# Design review: a minibinder for a CGGC domain

The site posed a problem of mixed chemistry: tyrosine rings and prolines offered surfaces to pack against, but they lay among glutamates, a glutamine and a serine that could demand polar partners. It belonged to a CGGC domain-containing protein from Desulfolutivibrio, and a 69-residue minibinder met it with helices 1 and 3. All structures and changes in binding described here were predicted by computation, and none was measured.

Target sequence: MAHIGILICGRYSSCAGGKCLRSMKERVGGFAQYPETEELTLVGYASCGGCPGGNVEYAPLEMIKNGVSVIHLATGMVVGYPPCPYIRQFKEYIESAFHIPVVVGTHPIPLKYQTTHASLPFWKDMGMADLAGRLFAEDRQTMALYD

Starting binder: MSELLERLVRSQAKQYGFSPEEIEEILEFIREQAKKNGGELSLFTALRFVYHLKEYGIDSDKEELFNMQ

Folding the sequences together gives this model.
């Protein structure tokens, strides 16, 4: 059983609950890595608190009380405009300070954003395509469900 | 300043394209600020400062950038 925590980007909180939870249920995007025999239970859902994300130091503490085993950083941190400049530091901080594995990504990259993000200079400069690898791996039909 | 925070600052600065010499300059400034603040800085404060240096340049007034929101 995996006890899932989700940290969302404060800039994209209005849609993140729907898309992140749907992707967990459907086991797509960042949730595709789990064996079908492993149950996924949501035990925490929190915001980074808005740029530069001060809640990242604190939100995992509450998730630990709920037995969190893995934290997903929501796709909005990857595909935001601009992408979150701190996402790699958030991952390393959580893994080092709390010893909790961190997966970058929840839902797949929305189909409508795939070409637009690929052409943006800051997307390339920040290496977001490399960071988002599995999130690009979904087929177009699946990605369109997250538009 | 903790070893973890120092490591995160190094990785962030490297990610942003700062040279090894610039990274040490950034770390020296952050260590001085941490001493003034009782020995530690929040992750929030450190990440914001390094990002401001990326946006405004390493030669900017570091004290101004450190206190900028």
């Amino acid at each position: 059983m995996a006890h899932i925590g989700i940290l969302i980007c404060g800039r994209y909180s209005s849609c993140a609950g729907g898309k992140c939870l749907r992707s967990m249920k459907e086991r797509v995007g960042g949730f595709a890595q789990y064996p079908e025999t492993e149950e996924l239970t949501l035990v925490g859902y929190a915001s980074c608190g808005g740029c530069p994300g001060g809640n990242v130091e604190y939100a995992p503490l509450e998730m630990i009380k709920n037995g969190v085993s893995v934290i997903h950083l929501a796709t909005g941190m990857v595909v935001g405009y601009p992408p979150c400049p701190y996402i790699r530091q958030f991952k390393e901080y959580i893994e080092s300070a709390f010893h909790i594995p961190v997966v970058v990504g929840t839902h797949p990259i929305p189909l409508k954003y795939q070409t637009t993000h690929a052409s943006l200079p800051f997307w390339k400069d920040m290496g977001m395509a490399d960071l988002a690898g599995r999130l690009f791996a979904e087929d177009r039909q699946t990605m369109a469900l997250y538009d | 300043m903790s070893e973890l925070l120092e490591r995160l600052v190094r990785s962030q600065a490297k990610q942003y394209g700062f040279s090894p010499e610039e990274i040490e300059e950034i770390l020296e400034f952050i260590r001085e600020q941490a001493k003034k603040n009782g020995g530690e800085l929040s992750l929030f404060t450190a990440l914001r400062f390094v990002y401001h240096l990326k946006e405004y340049g390493i030669d900017s007034d570091k004290e101004e950038l450190f206190n900028m929101q």

Each trial changed binder residues in the incumbent, the best design up to that point, and was compared with it.

## Helix 1 against the target helix

Trial 1 made the change Leu4Ala, near the start of helix 1, where leucine had rested on target Tyr93, Ser96 and Ala97. The calculation strongly disfavored it. No reliable bound arrangement emerged, suggesting that a methyl group was too short to cover this patch.

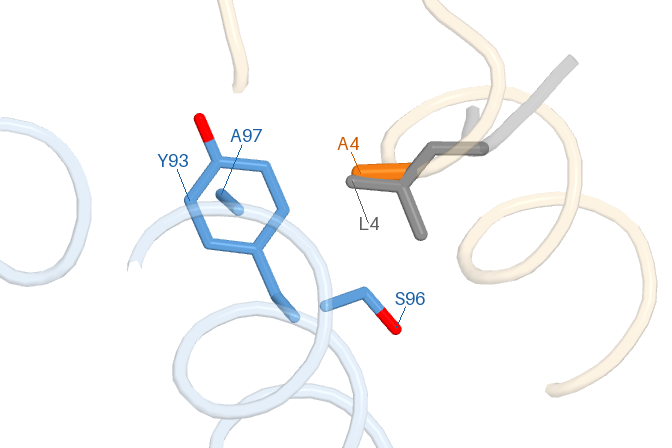
Leu4Ala beside target Tyr93, Ser96 and Ala97, with the old side chain gray, the new one orange and target residues blue. The close-ups each come from a single predicted structure, whose polar contacts are dashed; the description keeps to bonds found in a majority of the models.

Trial 2 combined Leu4Met with Gln15Arg and Leu47His. Gln15 had hydrogen-bonded to target Gln89, while Leu47, in helix 3, had lain against target Tyr86, Gln89 and Phe90. The set was heavily disfavored, and the binder could not be placed with confidence. A polar histidine among aromatic rings was one possible cause.

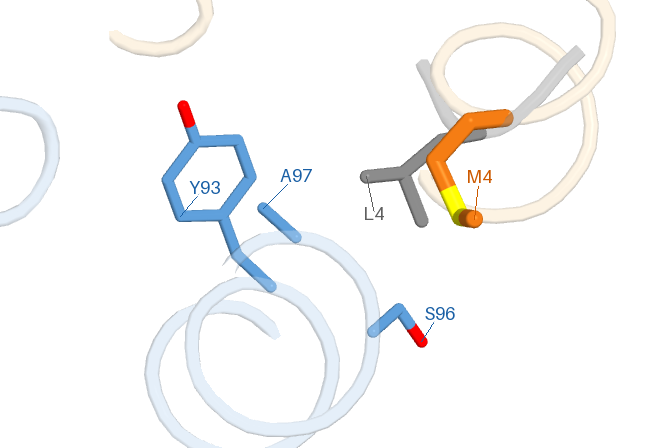
Leu4Met, laid onto the earlier design's pose, near target Tyr93, Ser96 and Ala97.

In trial 3, Leu4Phe came with Gln15Leu and Ser42Gly, the serine being a loop residue that had only grazed target Glu57. The calculation went sharply against this variant and left its position uncertain. A bulky ring, a lost hydrogen bond or a looser loop could each have contributed.

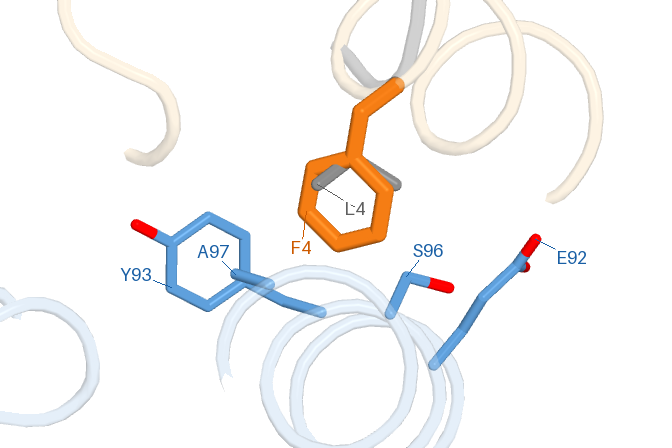
Leu4Phe, overlaid on the earlier pose, with target Glu92, Tyr93, Ser96 and Ala97.

## Arg7 and the start of helix 3

Trial 4 introduced Arg7Met, Leu43Val and Phe44Tyr. Arg7 had formed a salt bridge with target Glu92 and a hydrogen bond to Ser96. Leu43 had touched target Glu57 and Tyr93, its backbone bonding to the glutamate, and Phe44 had covered target Pro52 and Gly54. The combination was strongly disfavored, with no dependable complex. Methionine could not keep the salt bridge, though its share of the loss was unknown.

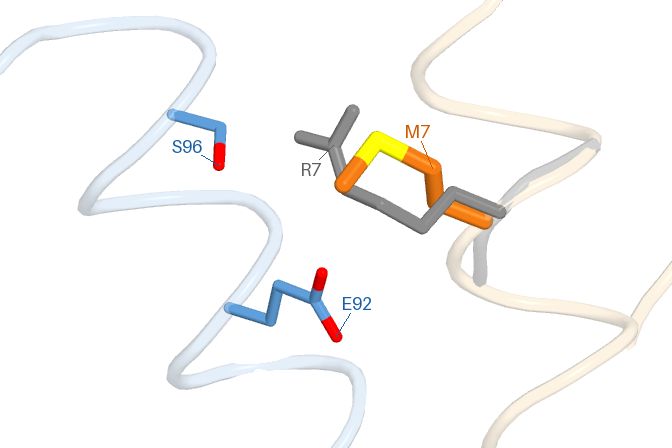
Arg7Met, superimposed on the earlier pose, facing target Glu92 and Ser96.

Trial 5 brought together Lys14Arg, Phe44Ala and Arg48Lys. Lys14 had lacked a steady contact, and Arg48 had shared target Pro52 with Phe44. The calculation favored the result by a wide margin, making it the incumbent. Ala44 and Lys48 both touched Pro52, the Ala44 backbone bonded to target Glu57, and Arg14 found no steady partner. Binder Gln12 gained contacts with target Pro85 and Tyr86, while Tyr16 and Tyr51 lost theirs there. Removing the ring may have let helix 3 settle closer, but no change was tested alone.

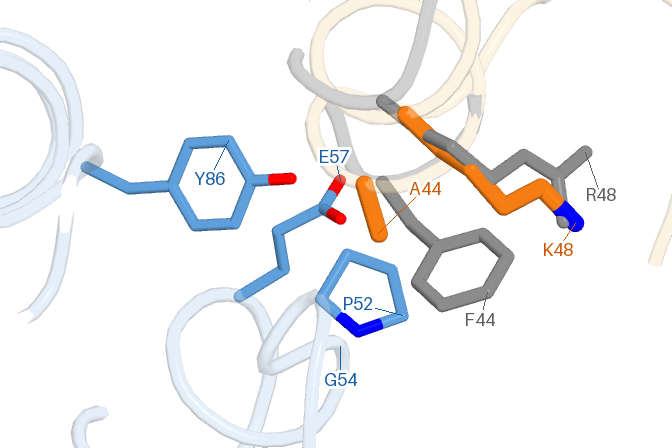
Phe44Ala and Arg48Lys near target Pro52, Gly54, Glu57 and Tyr86.

## The middle of helix 1

Trial 6 tested Leu8Asn, at a leucine seated among target Gln89, Glu92 and Tyr93. It was heavily disfavored, and no trustworthy binding mode remained. Despite its polar neighbors, this spot probably needed a nonpolar group against the tyrosine ring and the carbon stems of the other two residues.

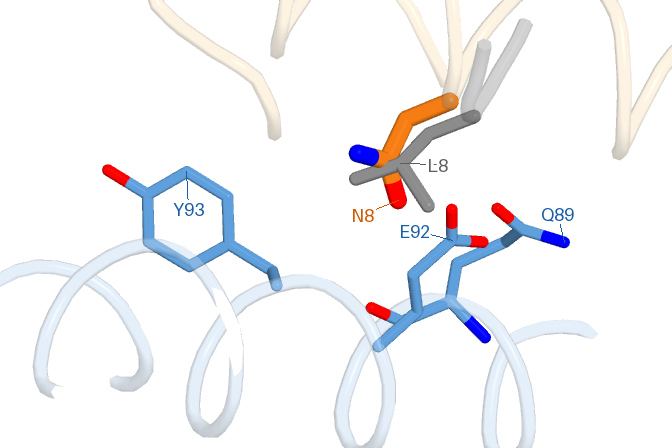
Leu8Asn among target Gln89, Glu92 and Tyr93.

Trial 7 joined Leu8Asn to Arg7Tyr and Ser11Ile, replacing the partner of target Glu92 and Ser96 and a serine bonded to target Gln89. The calculation strongly disfavored the trio and could not settle on a complex. Since Asn8 alone had done as much, little could be learned about the other two.

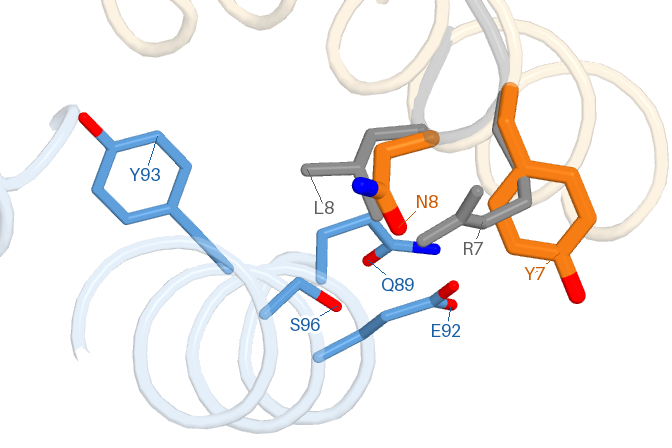
Leu8Asn and Arg7Tyr, laid onto the earlier pose, with target Gln89, Glu92, Tyr93 and Ser96.

Trial 8 paired Gln12Leu with Glu55Met. Gln12 had bonded to the backbone of target Pro85 and leaned on Tyr86 and Gln89; Glu55, in helix 3, had no steady partner. This pair was favored and became the incumbent. Leu12 gave up the hydrogen bond but kept the packing, and Met55 made no consistent contact. Binder Tyr16 now reached target Phe122, and Leu43 and Leu47 reached Phe90, although the backbone bond from Ala44 disappeared. More nonpolar burial plausibly outweighed the lost bonds, but the credit could not be divided.

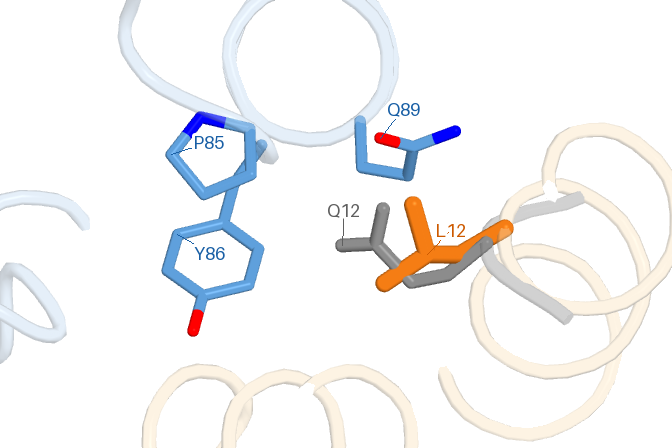
Gln12Leu beside target Pro85, Tyr86 and Gln89.

## Helix 3 and the neighboring helix 2

Trial 9 made Leu47Met, Lys48Tyr and Tyr51Trp. On the target, Leu47 had contacted Tyr86, Gln89 and Phe90; Lys48, Pro52; and Tyr51, Pro85, Tyr86 and Phe122. The calculation was essentially indifferent, so the incumbent stayed. Met47 lost Phe90, Trp51 lost Phe122 and Tyr48 kept Pro52, while binder Tyr16 bonded to the Pro85 backbone. The larger rings apparently offered no net advantage in this combination.

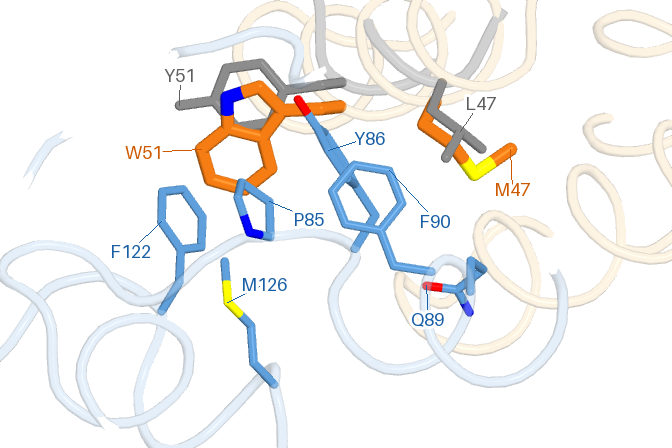
Leu47Met and Tyr51Trp with target Pro85, Tyr86, Gln89, Phe90 and Phe122.

Trial 10 changed a helix 2 residue with no steady target contact, Phe29His. It was neither favored nor disfavored, and was not kept. Histidine also stayed clear of the target, which likely explained the tie.

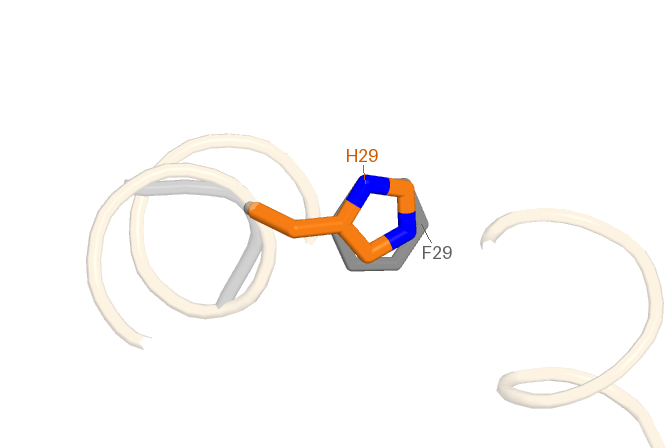
Phe29His, with no target residue near enough to be drawn.

## Position 16 and both ends of the interface

Trial 11 comprised Tyr16Gln, Ser42Asp and Leu43Glu. Tyr16 had touched target Phe122, Ser42 had brushed Glu57, and Leu43 had lain against Glu57, Phe90 and Tyr93. The set was sharply disfavored, and its docking was unreliable. Two new acids beside target Glu57 suggested repulsion, though lost nonpolar packing could also have mattered.

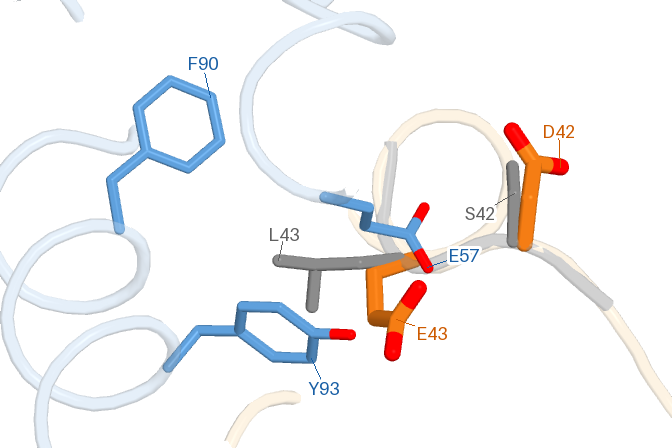
Ser42Asp and Leu43Glu, overlaid on the earlier pose, near target Glu57, Phe90 and Tyr93.

Trial 12 made Leu12Val, against target Tyr86 and Gln89, and Tyr16Trp, against target Phe122. The calculation rated the variant about level with the incumbent, which remained. Val12 kept both partners, and Trp16 spread across target Pro85, Tyr86, Phe122 and Met126. Losses elsewhere, including the bond from binder Arg7 to target Ser96, may have offset the wider coverage.

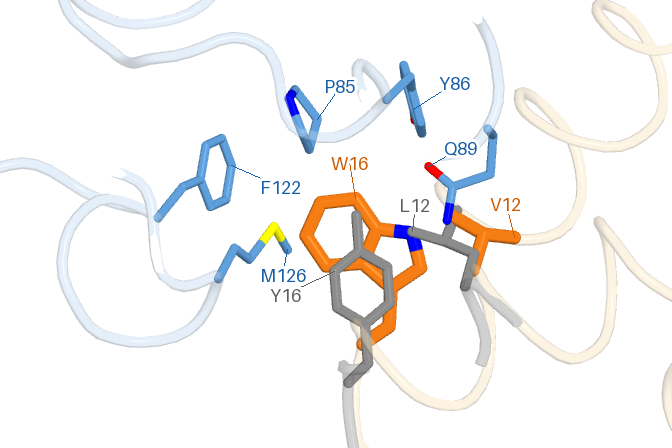
Leu12Val and Tyr16Trp with target Pro85, Tyr86, Gln89, Phe122 and Met126.

Trial 13 put Leu8Pro, at the contact with target Gln89, Glu92 and Tyr93, alongside Tyr16Leu. The pair was disfavored. Pro8 lost Glu92, Leu16 traded target Phe122 for Met126, and binder Leu4 slipped off Tyr93. Proline may have distorted helix 1, but its effect was not separated from that of losing the ring.

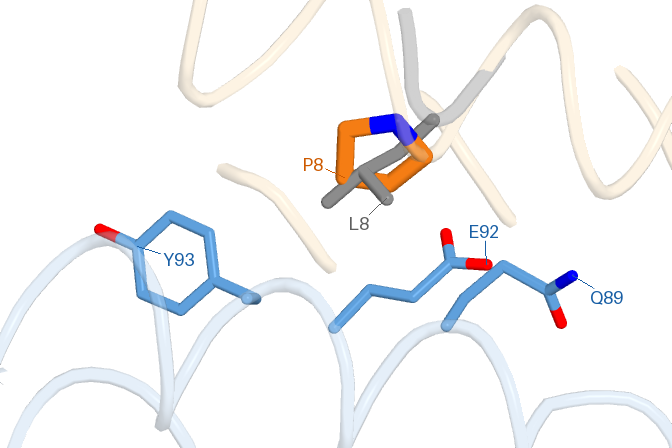
Leu8Pro facing target Gln89, Glu92 and Tyr93.

Trial 14 applied Ala44Arg and Lys48Glu to two residues touching target Pro52. The calculation strongly disfavored them. Both still reached Pro52, and Arg44 added target Gly54 and a backbone bond to Glu57. However, binder Tyr16 lost target Phe122, and Leu43 and Leu47 lost Phe90. Bulk at 44 or the charge reversal at 48 might have shifted the binder, though the contacts hardly explained so large a drop.

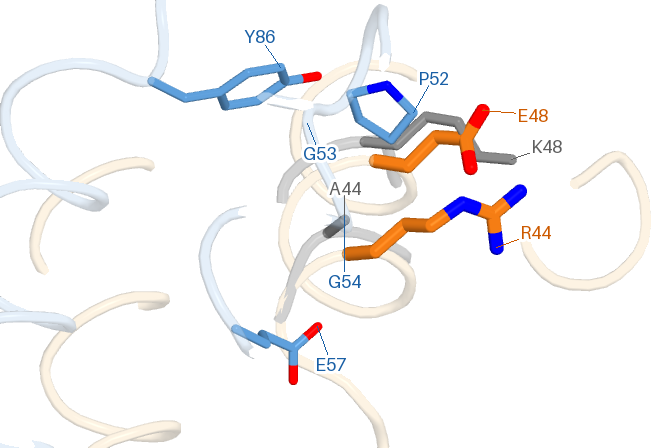
Ala44Arg and Lys48Glu near target Pro52, Gly53, Gly54, Glu57 and Tyr86.

Trial 15 removed only a hydroxyl, through Tyr16Phe, from the ring touching target Phe122. The change was favored, giving a new incumbent. Phe16 nestled against target Pro85, Phe122 and Met126, even as binder Leu43 and Leu47 left Phe90. The ring could probably enter this nonpolar patch more easily without a hydroxyl to strip of water.

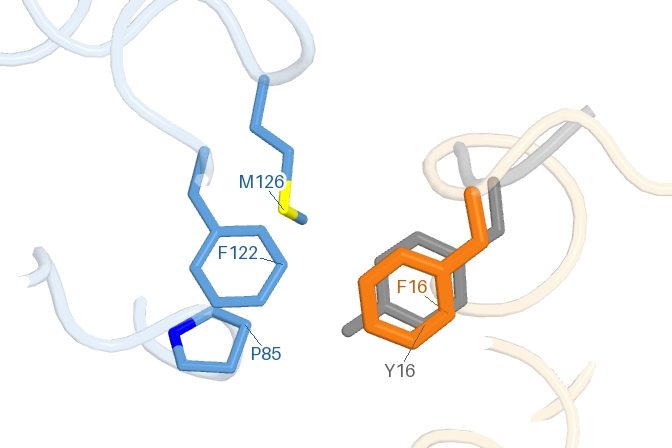
Tyr16Phe beside target Pro85, Phe122 and Met126.

## The flanks of helix 1

Trial 16 tried Leu4His at the patch of target Tyr93, Ser96 and Ala97. It was heavily disfavored by the calculation. His4 kept Tyr93 and Ser96 but missed Ala97, and binder Arg7 lost its bond to Ser96. Together with the alanine result, this suggested a need for both leucine's reach and its nonpolar shape.

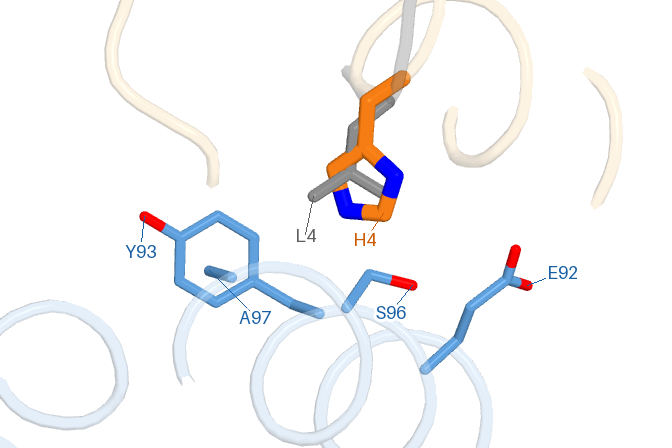
Leu4His with target Glu92, Tyr93, Ser96 and Ala97.

Trial 17 combined Arg7Lys and Gln15Val. Arg7 had held target Glu92 and Ser96, while Gln15 had bonded to target Gln89 and touched Met126. The calculation disfavored the pair. Lys7 preserved the salt bridge and Val15 the Met126 contact, but both hydrogen bonds vanished, as did a contact that binder Met55 had by then formed with target Phe122. Charge and packing alone seemed insufficient at these positions.

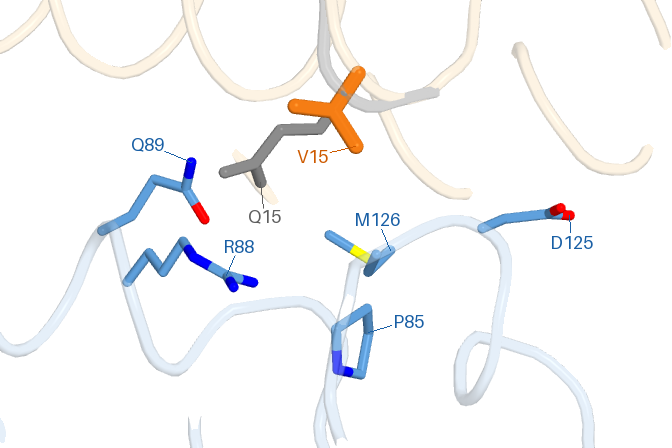
Gln15Val near target Pro85, Arg88, Gln89, Asp125 and Met126.

## What the target wanted

The best design came from trial 15 and carried Gln12Leu, Lys14Arg, Tyr16Phe, Phe44Ala, Arg48Lys and Glu55Met. The calculation strongly favored it over the start and modelled its interface with confidence.

Final binder: MSELLERLVRSLARQFGFSPEEIEEILEFIREQAKKNGGELSLATALKFVYHLKMYGIDSDKEELFNMQ

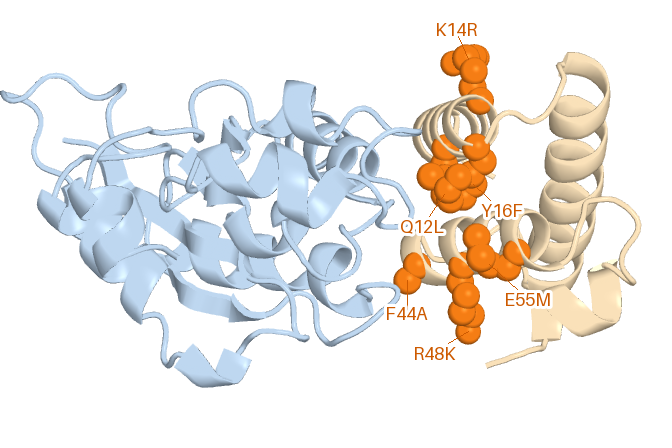
The whole final complex, with the target pale blue, the binder pale orange and side chains that differ from the start as orange spheres.

The predictions favored a nonpolar stripe along binder helix 1: leucines at 4 and 8 against target Tyr93, a leucine or similar residue at 12 against Tyr86, and phenylalanine at 16 among Pro85, Phe122 and Met126. Single changes supported 4, 8 and 16 most directly. Beside the stripe, the favored design kept polar partners, with Arg7 for target Glu92 and Ser96, and Ser11 and Gln15 for target Gln89.

On binder helix 3, the predictions favored nonpolar residues at 43 and 47, and small Ala44 with Lys48 beside target Pro52, although that evidence came from combined changes. Binder Tyr51 and Met55 added packing around target Phe122.

The calculations argued against shrinking binder position 4 or putting polar residues at 4 or 8. Less certainly, they disfavored proline in helix 1, acids near target Glu57, Arg44 paired with Glu48, and giving up the hydrogen bonds at 7 and 15. Larger aromatic rings brought no predicted gain in the combinations tried.